A nanobody against a bacterial DUF3168 protein

A leucine on a helix, with charged residues and a pair of phenylalanines nearby, marks this site on the target, a bacterial DUF3168 domain-containing protein. The binder is a nanobody of 121 residues. All structures and binding effects here are computed rather than measured, and may be mistaken.

Target: MAGEIDFGDVLGAAEEGSAERLTLYIPSQDRNGVAFDPGPWIEDALKLLSSIGGGATAMPPADGAWLDLERQTLVREKVVLVYTFIDPERLEEKLSELRRYLHRLGRETGQGEVVCEFQGVLFKIRDYDQ

Starting binder: EVQLVESGGGLVQPGRSLTLSCAASGFTFSTATMTWYRQAPGKQRELVAFIFSELIFDADSVKGRFTISRDNAKNSIYLQMNSLRPEDTALYYCAARQPLSPDSDETRLYWGQGTQVTVSS

In silico complex, binder last:
Amino acid sequence: MAGEIDFGDVLGAAEEGSAERLTLYIPSQDRNGVAFDPGPWIEDALKLLSSIGGGATAMPPADGAWLDLERQTLVREKVVLVYTFIDPERLEEKLSELRRYLHRLGRETGQGEVVCEFQGVLFKIRDYDQ
Amino acid sequence: EVQLVESGGGLVQPGRSLTLSCAASGFTFSTATMTWYRQAPGKQRELVAFIFSELIFDADSVKGRFTISRDNAKNSIYLQMNSLRPEDTALYYCAARQPLSPDSDETRLYWGQGTQVTVSS
């Protein structure tokens, strides 16, 4: 056998992208359950992630839920996932901007925490930069 | 005033290990993205690994074999290189990327001089 099957050759793909997905979770409510308009934040996430991966996707709003242990209740809200497949050098270049975006999101929309997923790890940010 | 000094390179046999070090000074270490690059003769420089806060990235070519780490007390980063192969032969550079100011999306990139790693029988 000439080796493993090359799926890209089978499809006639011009190139292969990165396997590394970066996903931002855009909330629609503050920590007290008060709604806000996530639209501008989704637009900014699309722009930032496109600069990191050459393109980005915002999913339709999903039903999110999280456990509020202090109130012993399940809190529900719409969440928009925005993701890209990163170019490592672009990600390295944009990390400070990504940090600023996530910390702004948490601070300006009153979040208890902001979440992003990278490499199968969920990163939770709680103490926002000024 | 910014200095990045790499060390730990050398000649090793395939399958062996090396640890590279990069000592940094002249900037706020905790807010910088610290990166290892390498460049083999006749090839483009390639990103090997970076660390920013708690985020670590390793390139596919070294994933599972190389590990970047950071010691904030010593203002240093390290690259643990295990299971070395001849294709890992390259000049390895430390780089630091720092924001120009807390309010800016612009950054400045600083480079070390590099340390040579040669993997040969």

Numbering runs sequentially along each chain, with no antibody scheme. Every substitution is in the binder, and each step is built on and compared with the running best.

Is binding impaired by p.Thr33Arg/p.Leu55Met/p.Arg97His? Yes, severely, in the prediction. Binder Thr33 and Arg97 originally meet target Glu92, the arginine through a salt bridge, while Leu55 touches target Leu95 and Phe118. The variant cannot be placed reliably, though a mostly neutral histidine would probably sacrifice the bridge.

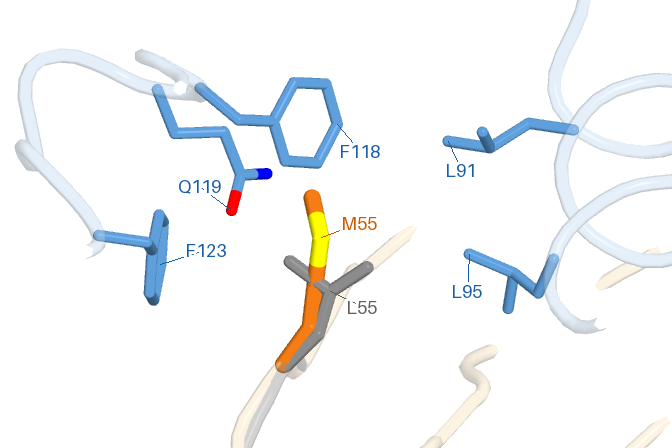
p.Leu55Met overlaid on the earlier pose, with the old side chain gray, the new one orange and target residues, including Leu95 and Phe118, blue. Dashes in these pictures mark polar contacts in a single prediction; only those that persist from model to model count as bonds in the text.

Does p.Phe52Leu/p.Ser53Asp/p.Leu55Phe leave binding unchanged? No, predicted binding goes up, and this becomes the running best. Binder Asp53 forms a salt bridge with target Arg99, which serine only grazed. Phe55 adds target Leu91 to its hydrophobic partners, and Leu52 keeps target Leu95 while trading Arg99 for Ser96. Charge pairing and fuller packing may both contribute.

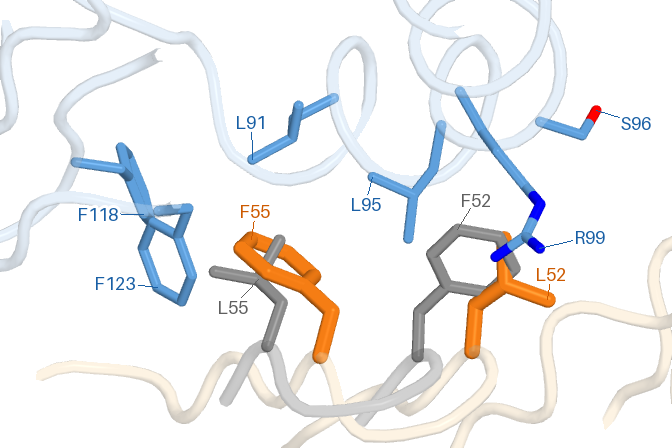
p.Leu55Phe and p.Phe52Leu with target Leu91, Leu95, Arg99 and Phe118.

Does p.Thr33Val/p.Phe55Leu/p.Leu109Lys represent an improvement in binding? Yes, a predicted improvement, and all three carry forward. Binder Val33 settles against target Leu95, which threonine only brushed, and Lys109 bridges to target Glu92 where leucine had no steady partner. These gains seem to outweigh Leu55 losing target Leu91 and binder Phe57 losing target Glu20 and Phe118.

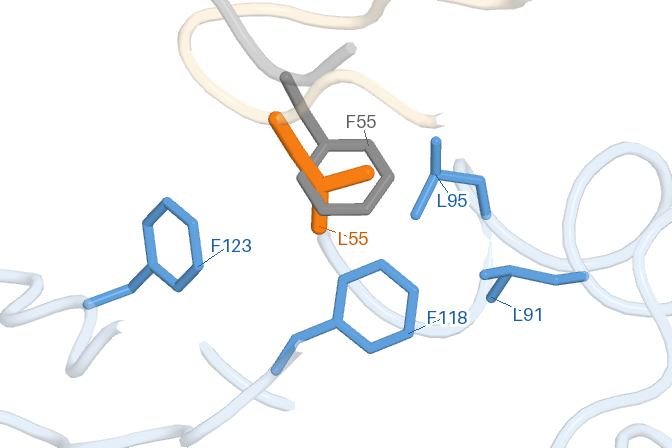
p.Phe55Leu with target Leu91, Leu95, Phe118 and Phe123.

Does p.Phe57Arg/p.Asp103Tyr/p.Ser104Glu render the binder less effective? Yes, far less effective as modelled, with no dependable pose. In the running best, Phe57 lies against target Pro88, Asp103 has a backbone hydrogen bond with target Arg100, and Ser104 skims that arginine. A charge may suit the proline's nonpolar surface poorly.

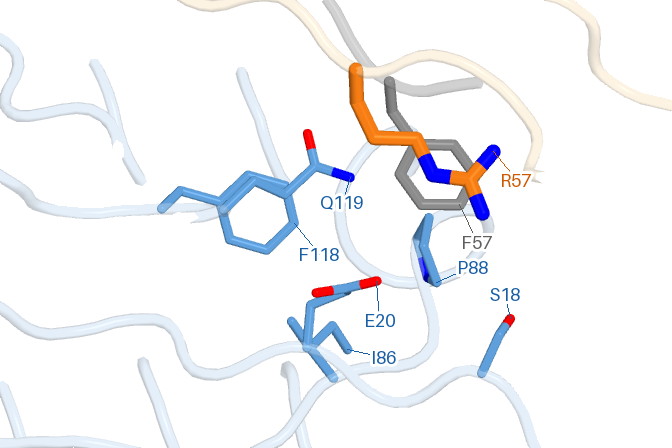
p.Phe57Arg with target Glu20, Ile86, Pro88 and Phe118.

Is binding impaired by p.Thr35Tyr/p.Leu52Gln/p.Arg97Asn? Yes, the computed loss is large. Beforehand, binder Thr35 just reaches target Glu92, Leu52 touches target Leu95, and Arg97 pairs with the same glutamate. No trustworthy pose emerges, so crowding, added polarity and lost charge are only possible causes.

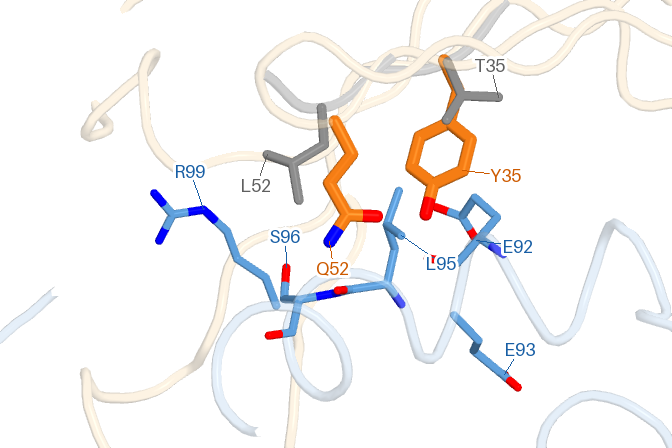
p.Leu52Gln and p.Thr35Tyr overlaid on the earlier pose, with target Glu92 and Leu95.

Does p.Thr31Asp/p.Leu55Phe/p.Phe57Tyr/p.Gln98Val leave binding unchanged? No, modelled binding goes up, giving a new running best. Binder Phe55 reaches target Leu91 and Phe123 as well as Leu95 and Phe118, and Tyr57 extends from target Pro88 to Glu20 and Phe118. Binder Asp53 also nestles against target Arg99. Position 31 still only grazes target Ser96 and position 98 has no steady contact, so the rings are the likelier contributors.

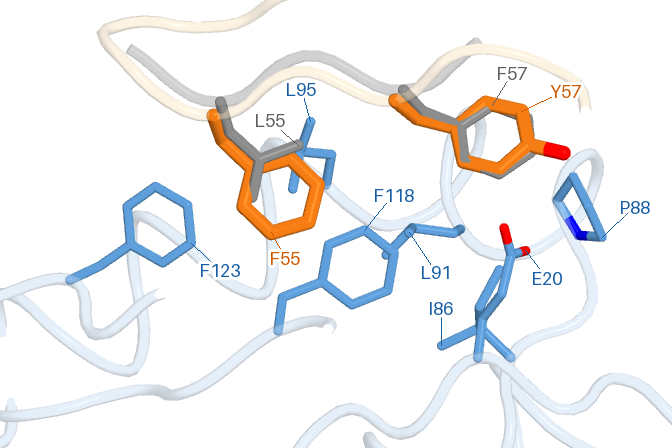
p.Phe57Tyr and p.Leu55Phe with target Glu20, Pro88, Leu91, Phe118 and Phe123.

Does p.Val33Thr/p.Leu52Phe/p.Asp58Tyr represent an improvement? No, a large predicted regression. Binder Thr33 meets target Glu92 instead of Leu95, Phe52 adds target Ser96, and Tyr58 loses a faint contact with target Glu20. Hydrogen bonds appear elsewhere, but binder Phe55 leaves target Phe123 and Asp53 fits less closely against target Arg99. The bulkier residue at 52 may displace its neighbours.

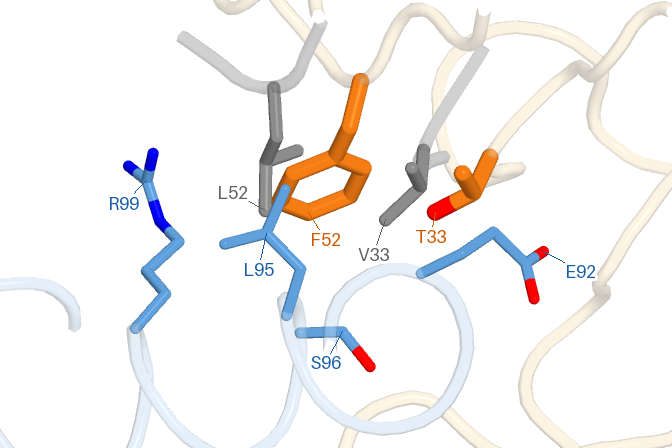
p.Leu52Phe and p.Val33Thr with target Glu92, Leu95, Ser96 and Arg99.

Does p.Glu54Tyr/p.Phe55Leu/p.Ile56Leu/p.Asp103Ile make the binder less effective? Yes, much less, by prediction. Binder Tyr54 gains a firmer contact with target Phe123, but Leu55 gives up that residue and target Leu91, and binder Tyr57 loses target Glu20. Leu56 stays peripheral and Ile103 keeps the backbone hydrogen bond. The neighbouring ring apparently cannot make up for the losses.

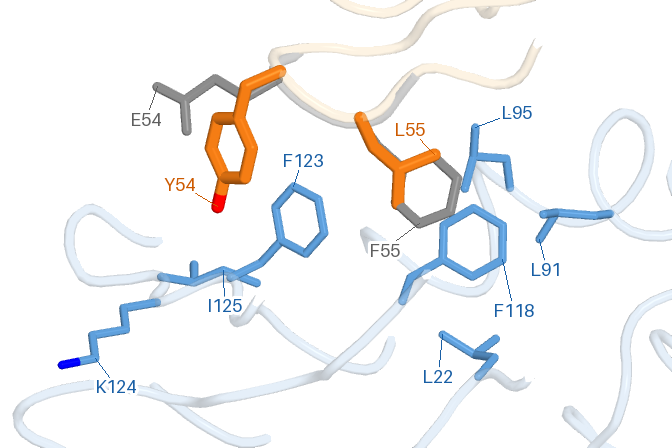
p.Phe55Leu and p.Glu54Tyr with target Leu91, Leu95, Phe118 and Phe123.

Is binding impaired by p.Val33Asn/p.Phe50Leu/p.Tyr57Leu? Yes, heavily, in the model. Binder Asn33 exchanges contact with target Leu95 for a hydrogen bond to the backbone of target Glu92. Leu50 no longer reaches target Leu91, and Leu57 swaps target Glu20 for Ile86. Thinner cover over the target's leucines is a plausible cause.

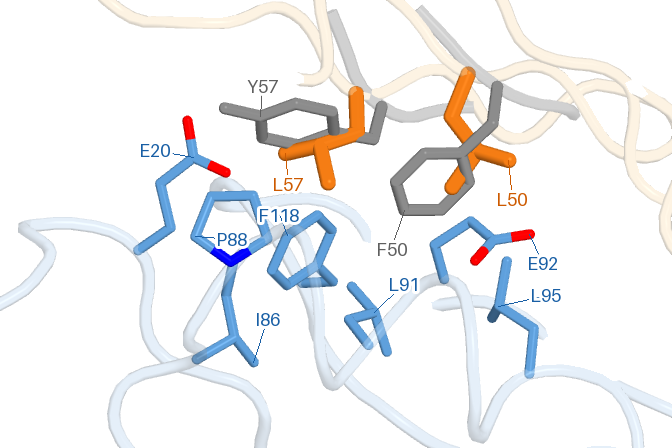
p.Tyr57Leu and p.Phe50Leu with target Pro88, Leu91, Glu92 and Leu95.

Does p.Val33His/p.Thr35Lys/p.Phe50Asn/p.Tyr57His leave binding unchanged? No, predicted binding drops sharply, and the pose is uncertain. Binder Val33, Phe50 and Tyr57 had together covered target Pro88, Leu91, Leu95 and Phe118, with Thr35 at the fringe of target Glu92. More polar replacements probably match that greasy surface badly.

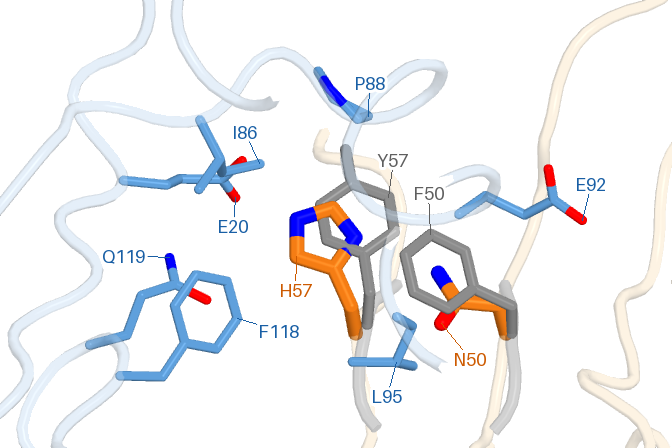
p.Tyr57His and p.Phe50Asn overlaid on the earlier pose, with target Pro88, Leu95 and Phe118.

Is p.Phe50Arg/p.Phe55Trp/p.Pro102Asp/p.Asp105Arg an improvement? No, a steep computed regression, without a reliable structure. Both binder phenylalanines had touched target Leu91 and Leu95, while Pro102 skimmed target Arg100 and Asp105 bridged to it. The new arginines may bury a charge and turn an attraction into repulsion.

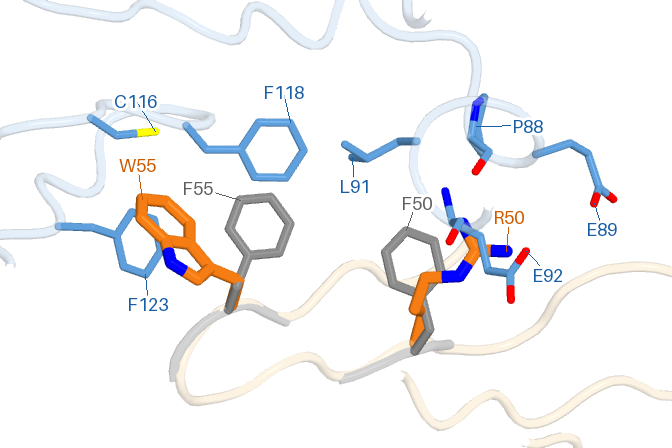
p.Phe50Arg and p.Phe55Trp overlaid on the earlier pose, with target Leu91, Glu92 and Phe118.

Does p.Val33Thr/p.Asp53Gly/p.Phe55Leu/p.Lys109Leu render the binder less effective? Yes, it is expected to be far less effective. The salt bridges from binder positions 53 and 109 to target Arg99 and Glu92 vanish. Thr33 hardly reaches target Leu95, and Leu55 loses target Leu91 and Phe123. Charge pairing and packing decline together, so their effects cannot be separated.

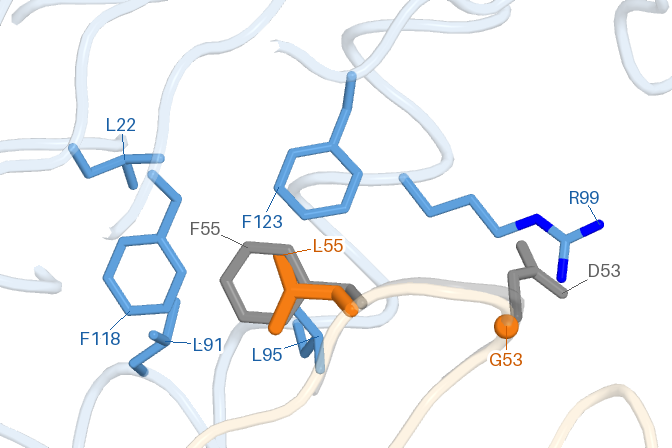
p.Phe55Leu and p.Asp53Gly with target Leu91, Leu95, Arg99 and Phe123.

Is binding impaired by p.Asp53Glu/p.Phe55Ile/p.Tyr57Lys/p.Asp105Glu? Yes, greatly, as predicted. Binder Glu53 preserves the bridge to target Arg99, and Lys57 makes one with target Glu20. However, Lys57 leaves target Phe118, Ile55 retains only target Leu95, and Glu105 loses the bridge to target Arg100. The new ion pair seems poor compensation.

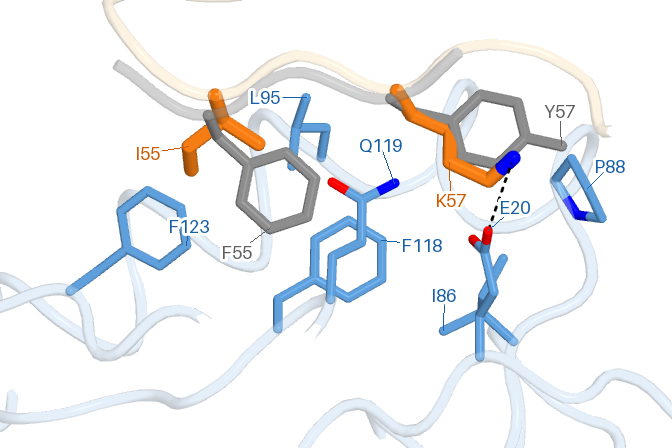
p.Tyr57Lys and p.Phe55Ile with target Glu20, Pro88, Leu95 and Phe118.

Does p.Phe50Asn/p.Glu54Met/p.Phe55Leu/p.Asp105Glu leave binding unchanged? No, computed binding falls a long way, and no credible pose remains. Binder Glu54 was marginal, but Phe50 and Phe55 covered target Leu91 and Leu95, and Asp105 paired with target Arg100. Removing both rings may hollow out the interface.

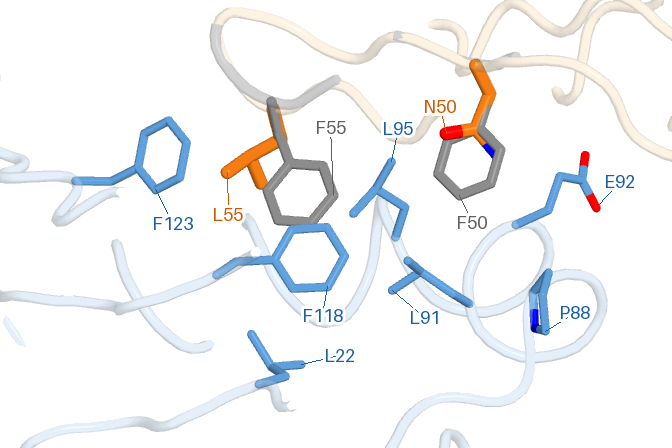
p.Phe55Leu and p.Phe50Asn with target Leu91, Glu92, Leu95 and Phe118.

Does p.Phe55Ile/p.Arg97Gln/p.Asp105Asn represent an improvement? No, a predicted regression. Binder Ile55 loses target Leu91, and the two amides give up salt bridges to target Glu92 and Arg100. Hydrogen bonds may soften the loss: binder Asn105 makes one to that arginine, and binder Thr35 and Tyr37 bond to the glutamate.

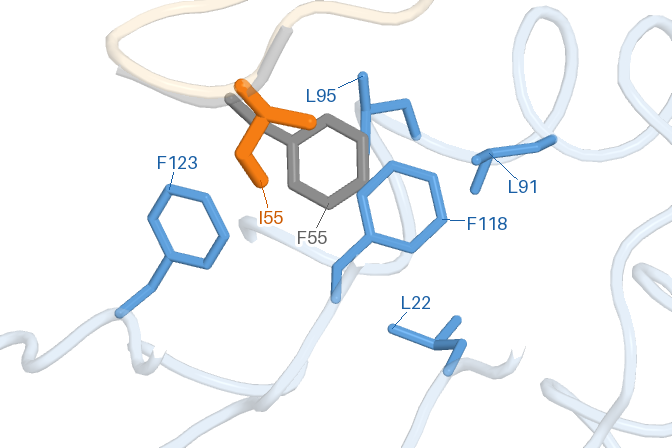
p.Phe55Ile with target Leu91, Leu95, Phe118 and Phe123.

Does p.Asp53Glu/p.Tyr57Ala/p.Asp103Glu make the binder less effective? Yes, less effective in the model. Both new glutamates keep the contacts with target Arg99 and Arg100. Binder Ala57 retains target Phe118 but loses Glu20 and Pro88, which suggests that the missing ring is the main cost.

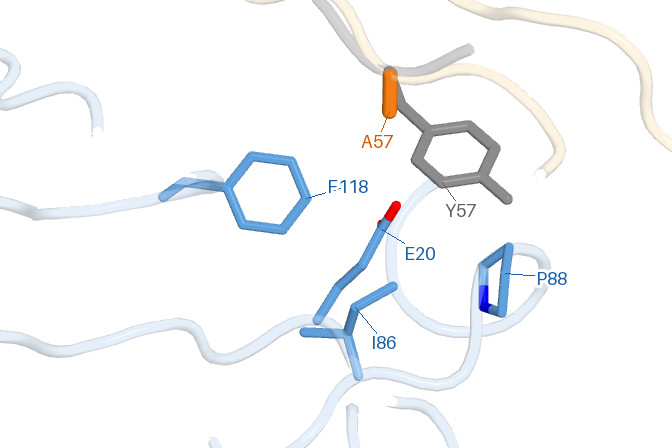
p.Tyr57Ala with target Glu20, Ile86, Pro88 and Phe118.

Is binding impaired by p.Leu52Pro/p.Phe55Leu/p.Tyr57Lys/p.Asp103Tyr? Yes, the predicted damage is large, and the new contacts cannot be established. Binder Leu52, Phe55 and Tyr57 had spanned the target from Arg99 across Leu95 to Pro88, with Asp103 bonded to target Arg100. Proline may distort the CDR2 loop just as two of its rings are removed.

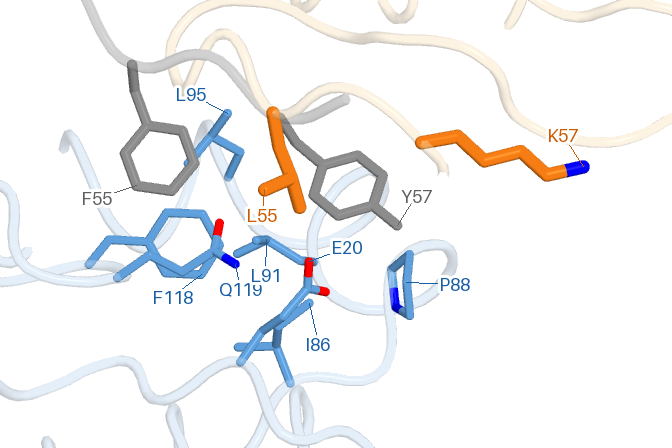
p.Phe55Leu and p.Tyr57Lys overlaid on the earlier pose, with target Pro88, Leu95 and Phe118.

Which design is best overall? It is the one from the sixth step, predicted to bind far better than the start, with a confidently modelled interface. It carries p.Thr31Asp/p.Thr33Val/p.Phe52Leu/p.Ser53Asp/p.Leu55Phe/p.Phe57Tyr/p.Gln98Val/p.Leu109Lys.

Final binder: EVQLVESGGGLVQPGRSLTLSCAASGFTFSDAVMTWYRQAPGKQRELVAFILDEFIYDADSVKGRFTISRDNAKNSIYLQMNSLRPEDTALYYCAARVPLSPDSDETRKYWGQGTQVTVSS

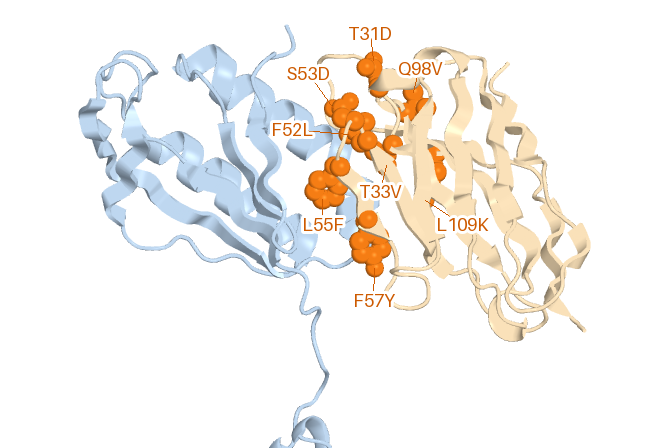
The whole final complex, target pale blue and binder pale orange, with side chains that differ from the start as orange spheres.

What does this target want from a binder? The predictions favor hydrophobic cover over target Pro88, Leu91, Leu95, Phe118 and Phe123. On the binder, that means aromatic rings at 50, 55 and 57, with compact aliphatic side chains at 33 and 52. Leucine at 55 appears in one improved design, but phenylalanine reaches more of the patch.

Around this core, the predictions favor opposite charges: binder Arg97 and Lys109 for target Glu92, binder Asp53 for target Arg99, binder Asp105 for target Arg100, and binder Lys63, never varied, for target Glu20. The backbone hydrogen bond at binder position 103 survives with several side chains. Because substitutions always come in groups, each preference is an inference. Taken together, the predictions favor avoiding charged or small polar residues in the core, smaller replacements for its rings, and the loss or reversal of the surrounding charges.